User: The target is a DUF2249 domain-containing protein from Betaproteobacteria: MSPRDLRGLVPPEPMEIILDDVDNGSSGQQLTYVLPHFPGPLIPLLQQRKVSFDSEMLPDMSGVVLKLVLP

The starting antibody Fv, numbered sequentially along each chain, is: VH: EVQLVESGGGLVKPGGSLRLSCAASGFTFSDYYMHWVRQTPEKRLEWVATINYDGAYTYFPDSVKGRFTISRDNAKNSLYLQMNSLRAEDTAVYYCARENNSDDLKGDRGLDVWGQGTTVTVSS VL: DIVMTQTPLSLSVTPGQPASISCKSSQRVSKKDLPTYLNWYLQKPGQSPQLLIYYASNRFSGVPDRFSGSGSGTDFTLKISRVEAEDVGVYYCMQTFHTPRTFGGGTKVEIK

The predicted pose of the binder on its target:
Amino acid sequence: MSPRDLRGLVPPEPMEIILDDVDNGSSGQQLTYVLPHFPGPLIPLLQQRKVSFDSEMLPDMSGVVLKLVLP
Amino acid sequence: EVQLVESGGGLVKPGGSLRLSCAASGFTFSDYYMHWVRQTPEKRLEWVATINYDGAYTYFPDSVKGRFTISRDNAKNSLYLQMNSLRAEDTAVYYCARENNSDDLKGDRGLDVWGQGTTVTVSS
Amino acid sequence: DIVMTQTPLSLSVTPGQPASISCKSSQRVSKKDLPTYLNWYLQKPGQSPQLLIYYASNRFSGVPDRFSGSGSGTDFTLKISRVEAEDVGVYYCMQTFHTPRTFGGGTKVEIK
């Protein structure tokens, strides 16, 4: 499953999309996104929702892959 | 004093090109997302382009995508709009504007500083 | 695209009286736990737009407290509790929730 690339969307739209997917998703669902950089402001909102997450830099350093697992 | 000053507007024929400049002063330019917003003769406001603080990401509506390019030179405190393949509907006053303290994800607290505008007229 | 519909198109107000301007979005511009991405601007005659309200209800620095914004979902209102001569101009709402960012068509406020 390909990650959803959100780097073409003007802020705050990427955050809205991720939270909407989280709020409407199923328990145990995995979601993967590409963002311009580490999503610091999103982290507290994911923690409030008890979402597991991990991130890693793209090999070319052009962005960050954010991986979520819904509770 | 926080200030934005646009320049480079003028009369151009359809299909032509024009480059707008915006000189920023009184604030740390490289800390801010910058925008171009235009106002048509009918007084409608339209968002035209956005650029993040280091210029790595640019954003456009479909109406100008592929024709307009936004860029910045943080060393010169300058913002630019390159407009190509101009059409009559691009006729407007073009404003540069500063976004009020955005981060990359939470985004816009409004456009808190605007320039005086520069007029672009596209006419045969 | 999110369409922002403002009413009325124009408003003539006796000095010292209240004014109310409506802005309705074609889709939600808010999400639980996120700000409501709805801004208000005033363009006075011969001037550039100036920010009044951000996040639907937050007054920008230096904006008088007679201006207040409210609303959620798709329905937003700007109120001026007592209109003064310096409040004359065109008021625009703007959503920044979705790409492309879009403005309302404007509401002209005049003193009668």
């Amino acid at each position: 499953m390909s990650p959803r690339d959100l780097r073409g969307l003007v802020p705050p739209e990427p955050m809205e999309i991720i939270l909407d997917d989280v709020d409407n998703g199923s328990s145990g669902q995995q979601l993967t996104y590409v963002l311009p950089h580490f999503p610091g402001p999103l982290i507290p909102l994911l923690q409030q929702r008890k979402v597991s997450f991990d991130s890693e830099m793209l090999p070319d350093m052009s962005g960050v892959v954010l991986k979520l697992v819904l509770p | 004093e926080v200030q934005l000053v646009e320049s480079g507007g003028g009369l151009v024929k359809p299909g032509g090109s024009l480059r707008l400049s915006c000189a920023a002063s009184g604030f740390t330019f490289s800390d801010y997302y910058m925008h171009w917003v235009r106002q048509t003769p009918e007084k409608r406001l339209e968002w035209v382009a956005t650029i993040n603080y280091d210029g790595a990401y640019t954003y456009f509506p479909d109406s100008v995508k592929g024709r307009f390019t936004i860029s910045r030179d943080n060393a010169k405190n300058s913002l630019y709009l390159q407009m190509n393949s101009l059409r009559a509907e691009d006729t407007a006053v073009y404003y540069c504007a500063r976004e009020n303290n955005s981060d990359d994800l939470k985004g816009d607290r409004g456009l808190d500083v605007w320039g005086q505008g520069t007029t672009v007229t596209v006419s045969s | 695209d999110i369409v922002m519909t403002q009413t009325p198109l124009s408003l003539s107000v006796t000095p010292g009286q209240p004014a109310s301007i409506s802005c309705k979005s074609s889709q939600r511009v808010s999400k639980k736990d996120l700000p409501t991405y709805l801004n208000w601007y005033l363009q006075k005659p011969g001037q550039s737009p100036q920010l009044l309200i951000y996040y639907a209800s937050n007054r920008f620095s230096g904006v008088p407290d007679r201006f207040s914004g409210s609303g959620s979902g798709t329905d937003f209102t700007l109120k001026i509790s007592r209109v003064e001569a310096e409040d004359v101009g065109v008021y625009y709402c703007m959503q920044t929730f979705h790409t492309p960012r879009t403005f309302g068509g404007g509401t002209k406020v005049e003193i009668k």

Reply: Every structure and binding effect described here comes from prediction, not from laboratory measurement.

User: Is the first step, VH Tyr33 to Phe, expected to increase affinity for the target?

Reply: The starting design has no reliable placement on the target, so its residues have no assignable contacts. No real change is expected. Removing the hydroxyl leaves the placement uncertain, and the start remains the current lead.

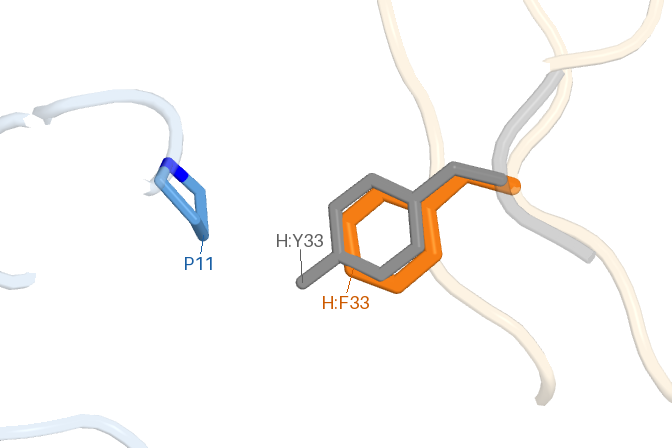
VH Tyr33 to Phe is shown near target Pro11, with the old side chain gray, the new one orange and target residues blue. Dashes in these pictures mark polar contacts in a single prediction; only those that persist from model to model count as bonds in the text.

User: Does VL Thr96 to Tyr, in CDR-L3, lose or gain affinity?

Reply: Neither gain nor loss is predicted. The larger aromatic side chain does not settle the pose, and it is not kept.

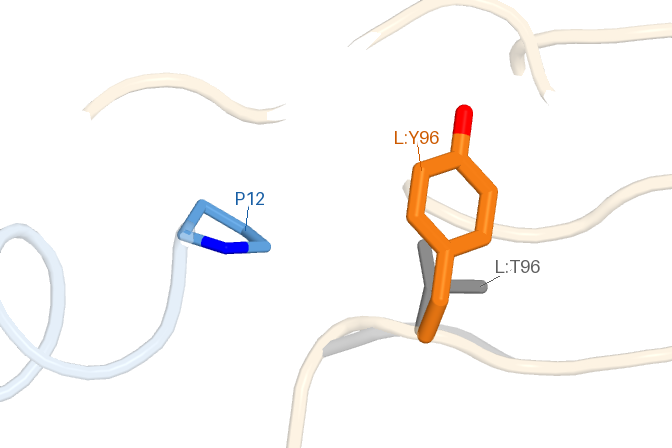
VL Thr96 to Tyr is shown with target Pro12.

User: What is the net effect of VH Lys106 to Tyr with VL Leu34 to Ile?

Reply: A net loss in predicted binding. The pair removes a CDR-H3 charge and reshapes a CDR-L1 side chain, but without a dependable pose the cause is unclear.

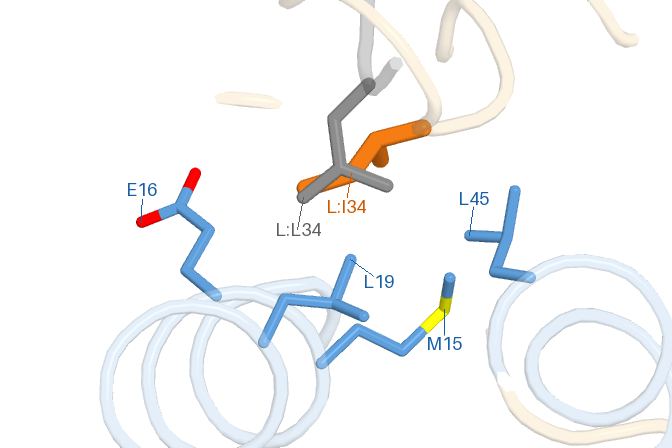
VL Leu34 to Ile is shown with target Met15, Glu16, Leu19 and Leu45.

User: What are VH Thr50 to Val and VL Tyr37 to Phe together likely to do to binding?

Reply: Likely diminish it, by prediction. Each mutation removes a hydroxyl, but the placement stays uncertain and neither can be singled out.

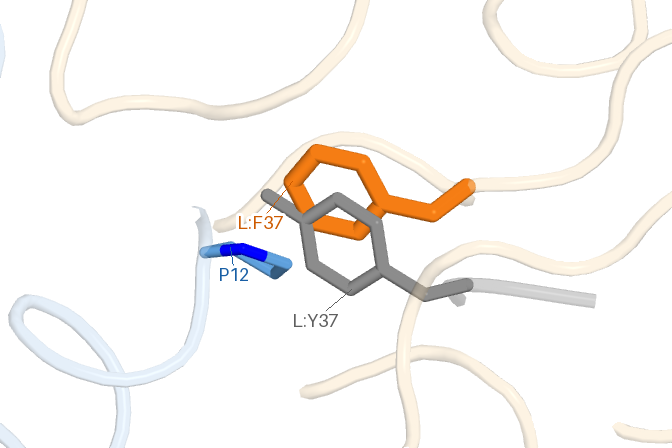
VL Tyr37 to Phe is shown with target Pro12.

User: VH Tyr57 to Lys with VL Asp33 to Tyr would impair recognition. True?

Reply: True, recognition is predicted to suffer. Both make the binder's net charge more positive, though no trustworthy contacts link that to the loss.

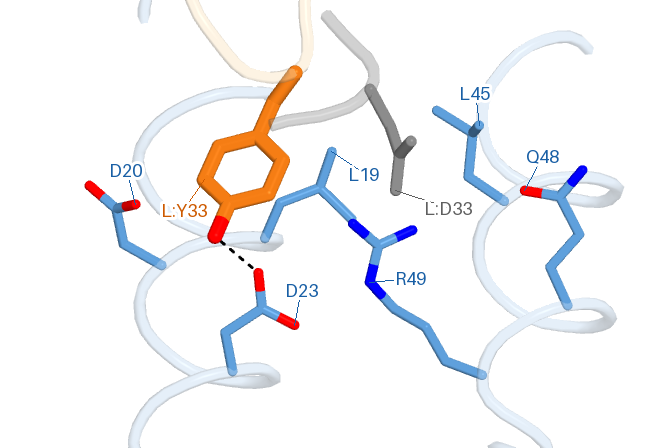
VL Asp33 to Tyr is shown with target residues including Asp20, Asp23 and Arg49.

User: Is VH Tyr59 to Leu with VL His98 to Glu expected to increase affinity?

Reply: No, a decrease is expected. The antibody still has no well-defined position from which to infer a reason.

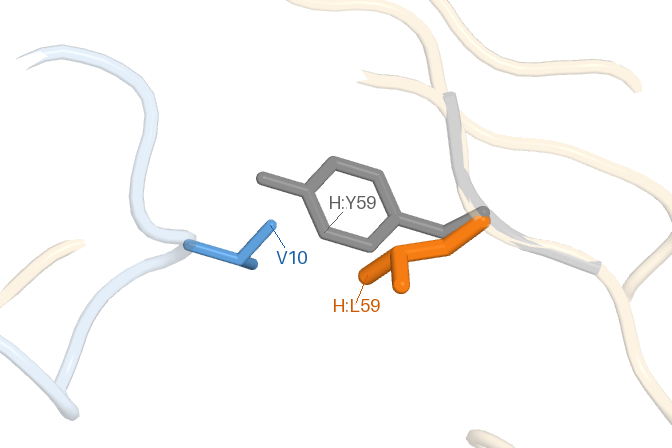
VH Tyr59 to Leu is shown near target Val10, with the old binder laid onto the new pose.

User: Does VH Tyr59 to Asn, alone, lose or gain affinity?

Reply: It loses predicted affinity. This may reflect a preference for a large aromatic side chain, although the pose remains unresolved. The start is still the current lead.

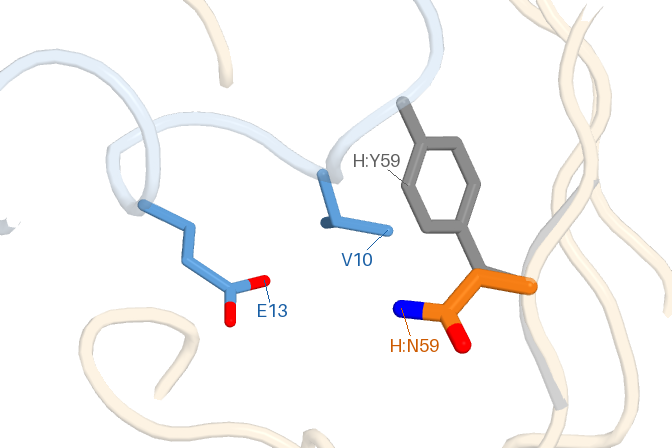
VH Tyr59 to Asn is shown near target Val10 and Glu13, with the old binder laid onto the new pose.

User: What is the net effect of VH Tyr57 to Asp, in CDR-H2?

Reply: A net gain in predicted binding. The complex now has a credible pose, in which VH Asp57 rests against target His37 and hydrogen-bonds to it. A short carboxylate is a good partner for histidine and may help locate the antibody. This becomes the current lead.

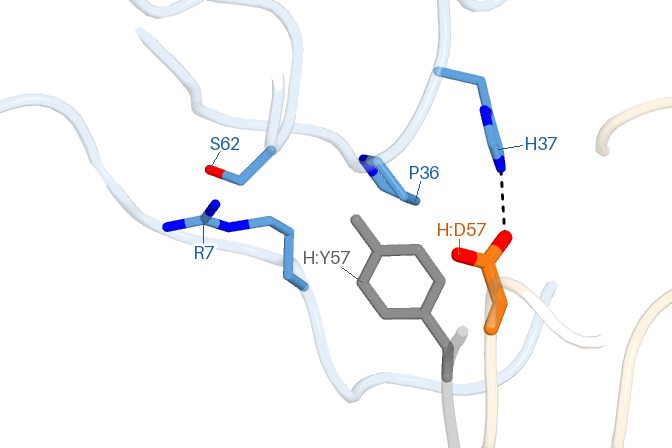
VH Tyr57 to Asp is shown with target Arg7, Pro36, His37 and Ser62.

User: VH Leu105, in CDR-H3, lies against target Pro41. What is mutating it to Phe likely to do?

Reply: Likely nothing, as modelled binding is about the same. Phe reaches target Met15 and Pro39 as well as Pro41, but the wider contact brings no clear benefit, and the current lead stands.

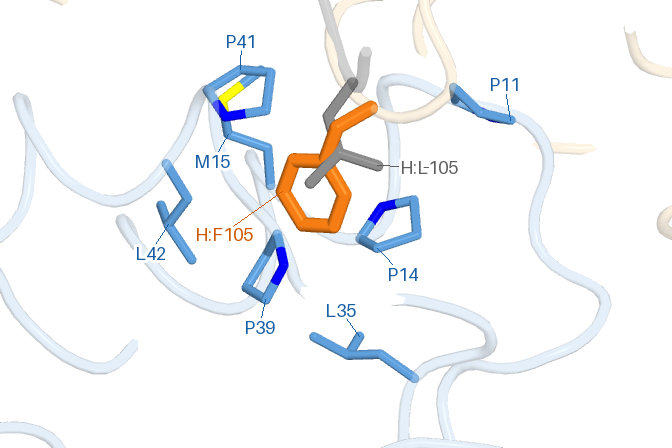
VH Leu105 to Phe is shown with target residues including Met15, Pro39 and Pro41.

User: VL Lys32, in CDR-L1, only grazes target Arg49. Changing it to Tyr would impair recognition. True?

Reply: True, weaker recognition is predicted. Tyr lies against target Asp23. A positive charge may suit the neighbourhood of that acid better than a neutral ring, so Lys stays.

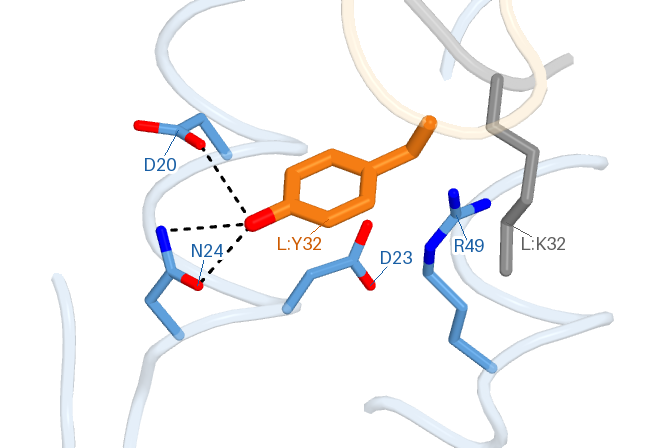
VL Lys32 to Tyr is shown with target Asp20, Asp23, Asn24 and Arg49.

User: Is VL Lys31 to Leu with VL Thr99 to His expected to increase affinity?

Reply: VL Lys31 contacts target Leu19 and forms salt bridges with Asp20 and Asp23. VL Thr99 touches target Leu9 and Val10, and hydrogen-bonds to Glu13 and the Val10 backbone. A large decrease is expected, and the pose becomes unreliable. Leu cannot form salt bridges and His may not fit where Thr does, so either could be responsible.

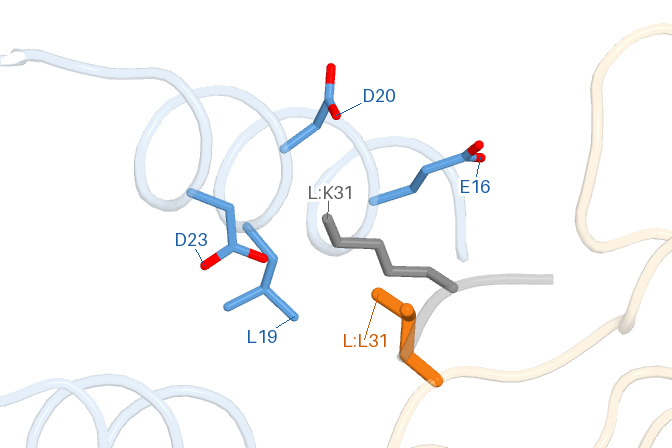
VL Lys31 to Leu is shown with target Glu16, Leu19, Asp20 and Asp23.

User: VL Tyr37 rests on target Pro12. Does a Leu there lose or gain affinity?

Reply: It loses affinity in the prediction. Leu still meets Pro12, and VH Trp47 gains contact with target Val10, but VL Arg101 loses its contact with Val10 and its hydrogen bond to the target Pro11 backbone. The flat ring may seat this proline-rich loop better.

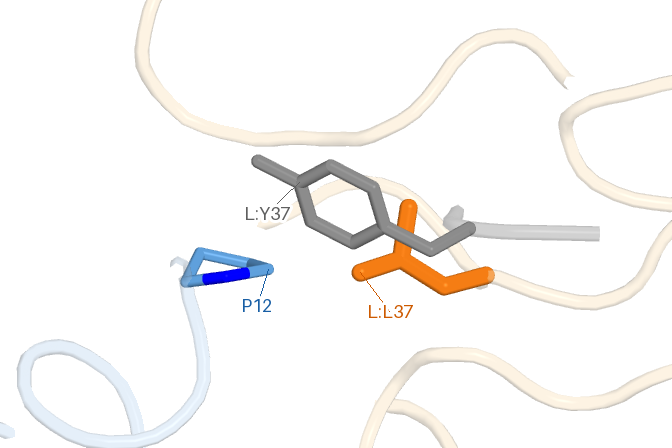
VL Tyr37 to Leu is shown with target Pro12.

User: What is the net effect of combining VH Tyr59 to Trp, VH Leu105 to Phe and VL Lys32 to Tyr?

Reply: VH Tyr59 lies along target Gly8 through Pro11, VH Leu105 touches target Pro41, and VL Lys32 brushes target Arg49. A net loss is predicted, with no dependable pose. The VL mutation is unfavorable alone and may contribute, but the effect of Trp cannot be separated. The current lead still carries only VH Tyr57 to Asp.

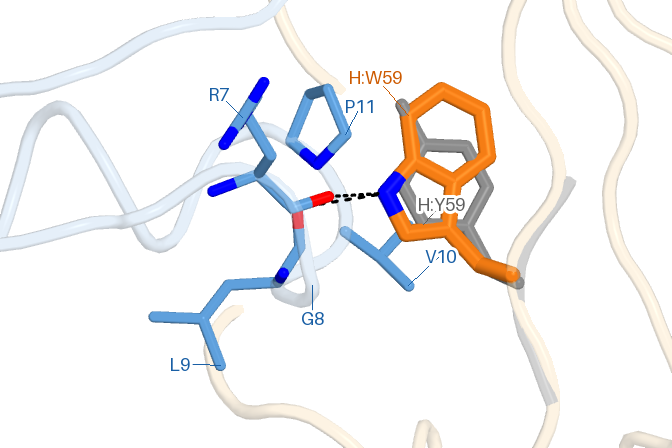
VH Tyr59 to Trp is shown with target Arg7 through Pro11.

User: VL Lys31 touches target Leu19 and pairs with Asp20 and Asp23. What is mutating it to Arg likely to do?

Reply: Likely enhance binding, according to the prediction. Arg keeps both salt bridges and lies against target Glu16 and Leu19. Its broad guanidinium group may span the two aspartates well enough to outweigh the nearby positive charge of target Arg49. The mutation joins the current lead.

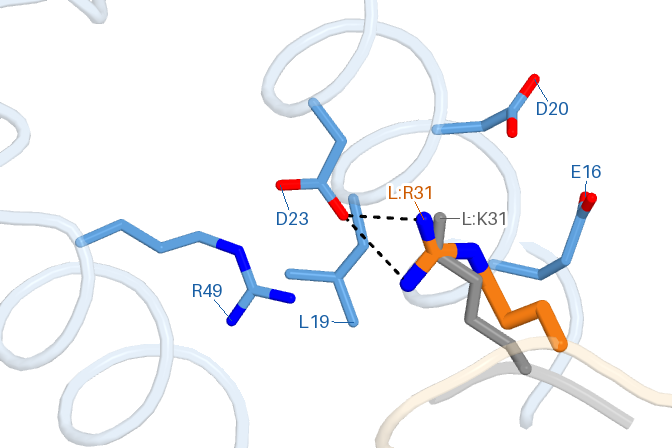
VL Lys31 to Arg is shown with target Glu16, Leu19, Asp20, Asp23 and Arg49.

User: VH Tyr59 to Trp, VH Leu105 to Phe and VL Arg101 to Tyr would together impair recognition. True?

Reply: Beforehand, VH Tyr59 covers target Gly8 through Pro11, VH Leu105 meets target Pro41, and VL Arg101 touches target Val10 and hydrogen-bonds to the Pro11 backbone. The statement is not true; recognition is predicted to improve, and all three are carried forward.

VH Trp59 hydrogen-bonds to the target Gly8 backbone and covers Leu9 and Val10. VH Phe105 nestles among target Met15, Leu35 through Pro39, and Pro41, while VL Tyr101 only skims target Val10 and Pro11. VH Asp104 takes over the hydrogen bond to target His37 from VH Asp57, VH Asp103 reaches target Pro41, and VL Arg28 loses a salt bridge with target Asp20. The interface appears to resettle around the larger VH rings, but no single mutation can take the credit.

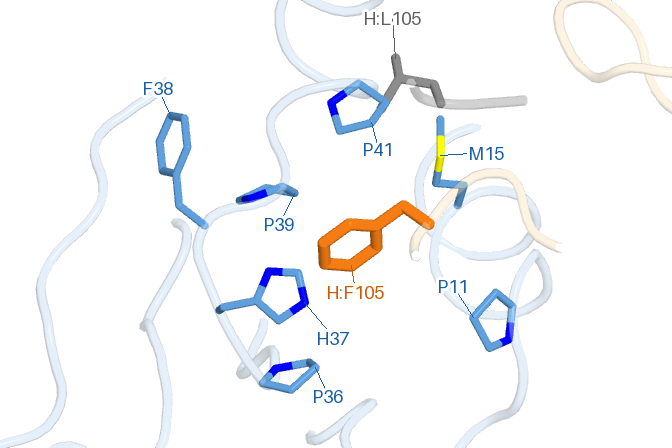
VH Leu105 to Phe is shown with target residues including Met15, His37, Phe38 and Pro41, with the old binder laid onto the new pose.

User: Are VH Asp57 to Gln, Trp59 to Ala and Asp103 to Trp together expected to increase affinity?

Reply: VH Asp57 now just grazes target Gly8, VH Trp59 holds target Gly8 through Val10, and VH Asp103 touches target Pro41. A large decrease is expected. Gln hydrogen-bonds to the backbone of target Arg7 and Leu9, but Ala retains only Val10 and the new Trp finds no stable partner. Among other shifts, VH Asp104 lets go of target His37. Losing the ring at VH position 59 is a plausible cause, consistent with the Leu and Asn variants, though it is not isolated here.

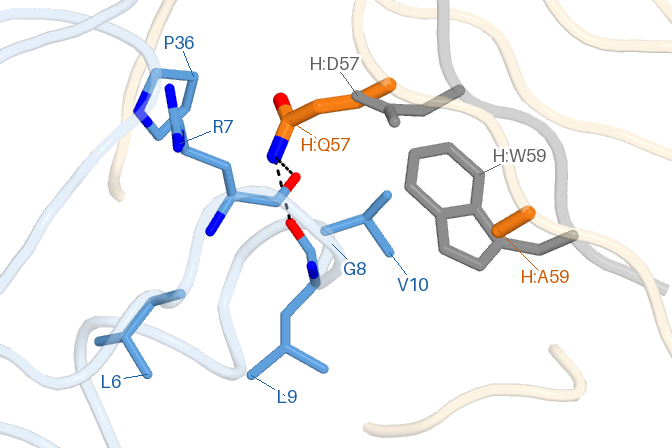
VH Asp57 to Gln and Trp59 to Ala are shown with target Leu6 through Val10 and Pro36.

User: Does the current lead lose or gain affinity with VH Asp57 to Tyr, VH Lys106 to Tyr and VL Arg31 to Lys?

Reply: VH Asp57 skims target Gly8, and VH Lys106 touches target Pro41. VL Arg31 bridges target Asp20 and Asp23 and now hydrogen-bonds to the Leu19 backbone. The variant loses a great deal of predicted affinity. VH Tyr57 meets target Arg7 and Gly8, VH Tyr106 meets target Met15 and Pro41, and VL Lys31 keeps the salt bridges without the backbone bond. Undoing two earlier gains probably contributes, and none of these mutations is kept.

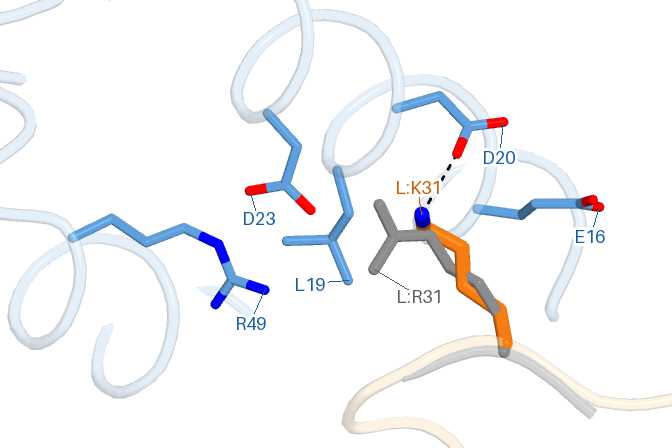
VL Arg31 to Lys is shown with target Glu16, Leu19, Asp20, Asp23 and Arg49.

User: What is the net effect of VH Tyr53 to Lys with VL Phe97 to Arg?

Reply: VH Tyr53 has no lasting target contact, while VL Phe97 lies against target Pro12 and Glu16. A net gain is predicted, and both mutations are kept. VL Arg97 forms a salt bridge with target Glu16, while VH Lys53 still lacks a steady partner. VL Thr99 gains contact with target Val10, although VL His98 loses a hydrogen bond to target Glu16 and VH Asp103 leaves target Pro41. The new charge pair is a likely reason, but the two mutations are not separated.

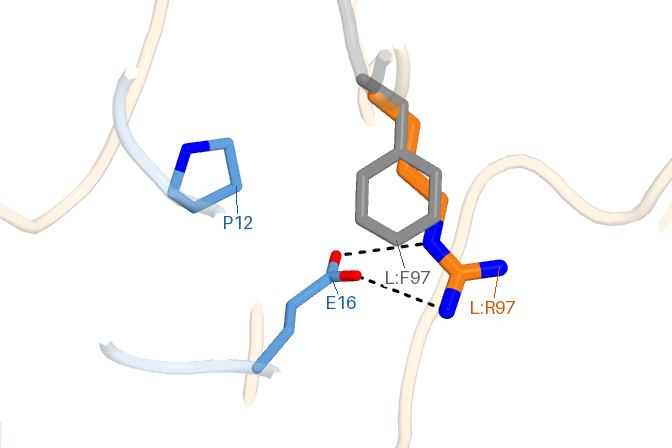
VL Phe97 to Arg is shown with target Pro12 and Glu16.

User: Which design is best overall, and what does this target want from a binder?

Reply: The current lead is best, with a confidently modelled interface and far better predicted binding than the start. It carries VH Tyr53 to Lys, Tyr57 to Asp, Tyr59 to Trp and Leu105 to Phe, plus VL Lys31 to Arg, Phe97 to Arg and Arg101 to Tyr.

Its sequence is: VH: EVQLVESGGGLVKPGGSLRLSCAASGFTFSDYYMHWVRQTPEKRLEWVATINKDGADTWFPDSVKGRFTISRDNAKNSLYLQMNSLRAEDTAVYYCARENNSDDFKGDRGLDVWGQGTTVTVSS VL: DIVMTQTPLSLSVTPGQPASISCKSSQRVSRKDLPTYLNWYLQKPGQSPQLLIYYASNRFSGVPDRFSGSGSGTDFTLKISRVEAEDVGVYYCMQTRHTPYTFGGGTKVEIK

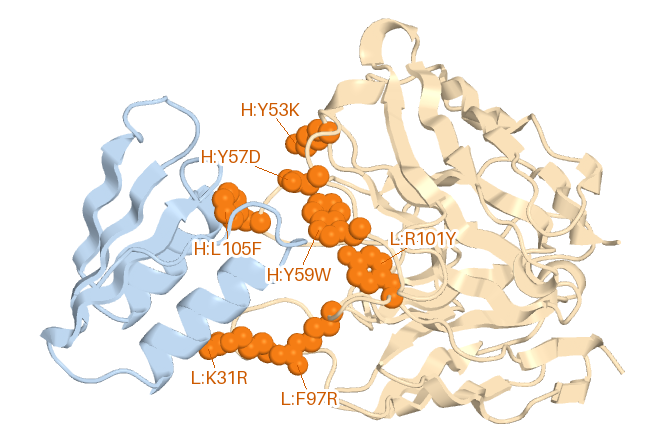
The whole final complex is shown with the target pale blue, the binder pale orange and side chains that differ from the start as orange spheres.

The predictions favor aromatic rings against the target's proline-rich loops. VH Trp59 covers target Gly8 through Pro11, VH Tyr33 meets target Pro11, and VL Tyr37 meets target Pro12. VH Phe105 fills the patch around target Met15, Phe38 and Pro41, although it brings no gain alone. Beside it, target His37 appears to suit a short acid, supplied first by VH Asp57 and finally by VH Asp104.

Along the target's acidic helix, the predictions favor long positive side chains: VL Arg31 for target Asp20 and Asp23, and VL Arg97 for target Glu16. VL Leu34 covers the nonpolar target Met15 and Leu19, and VL Asp33 pairs with target Arg49.

They disfavor smaller, nonaromatic residues at VH 59 or VL 37, Tyr at VH 57 or VL 32, and, on evidence from combined mutations only, removing the charge at VL 31, VL 33 or VH 106.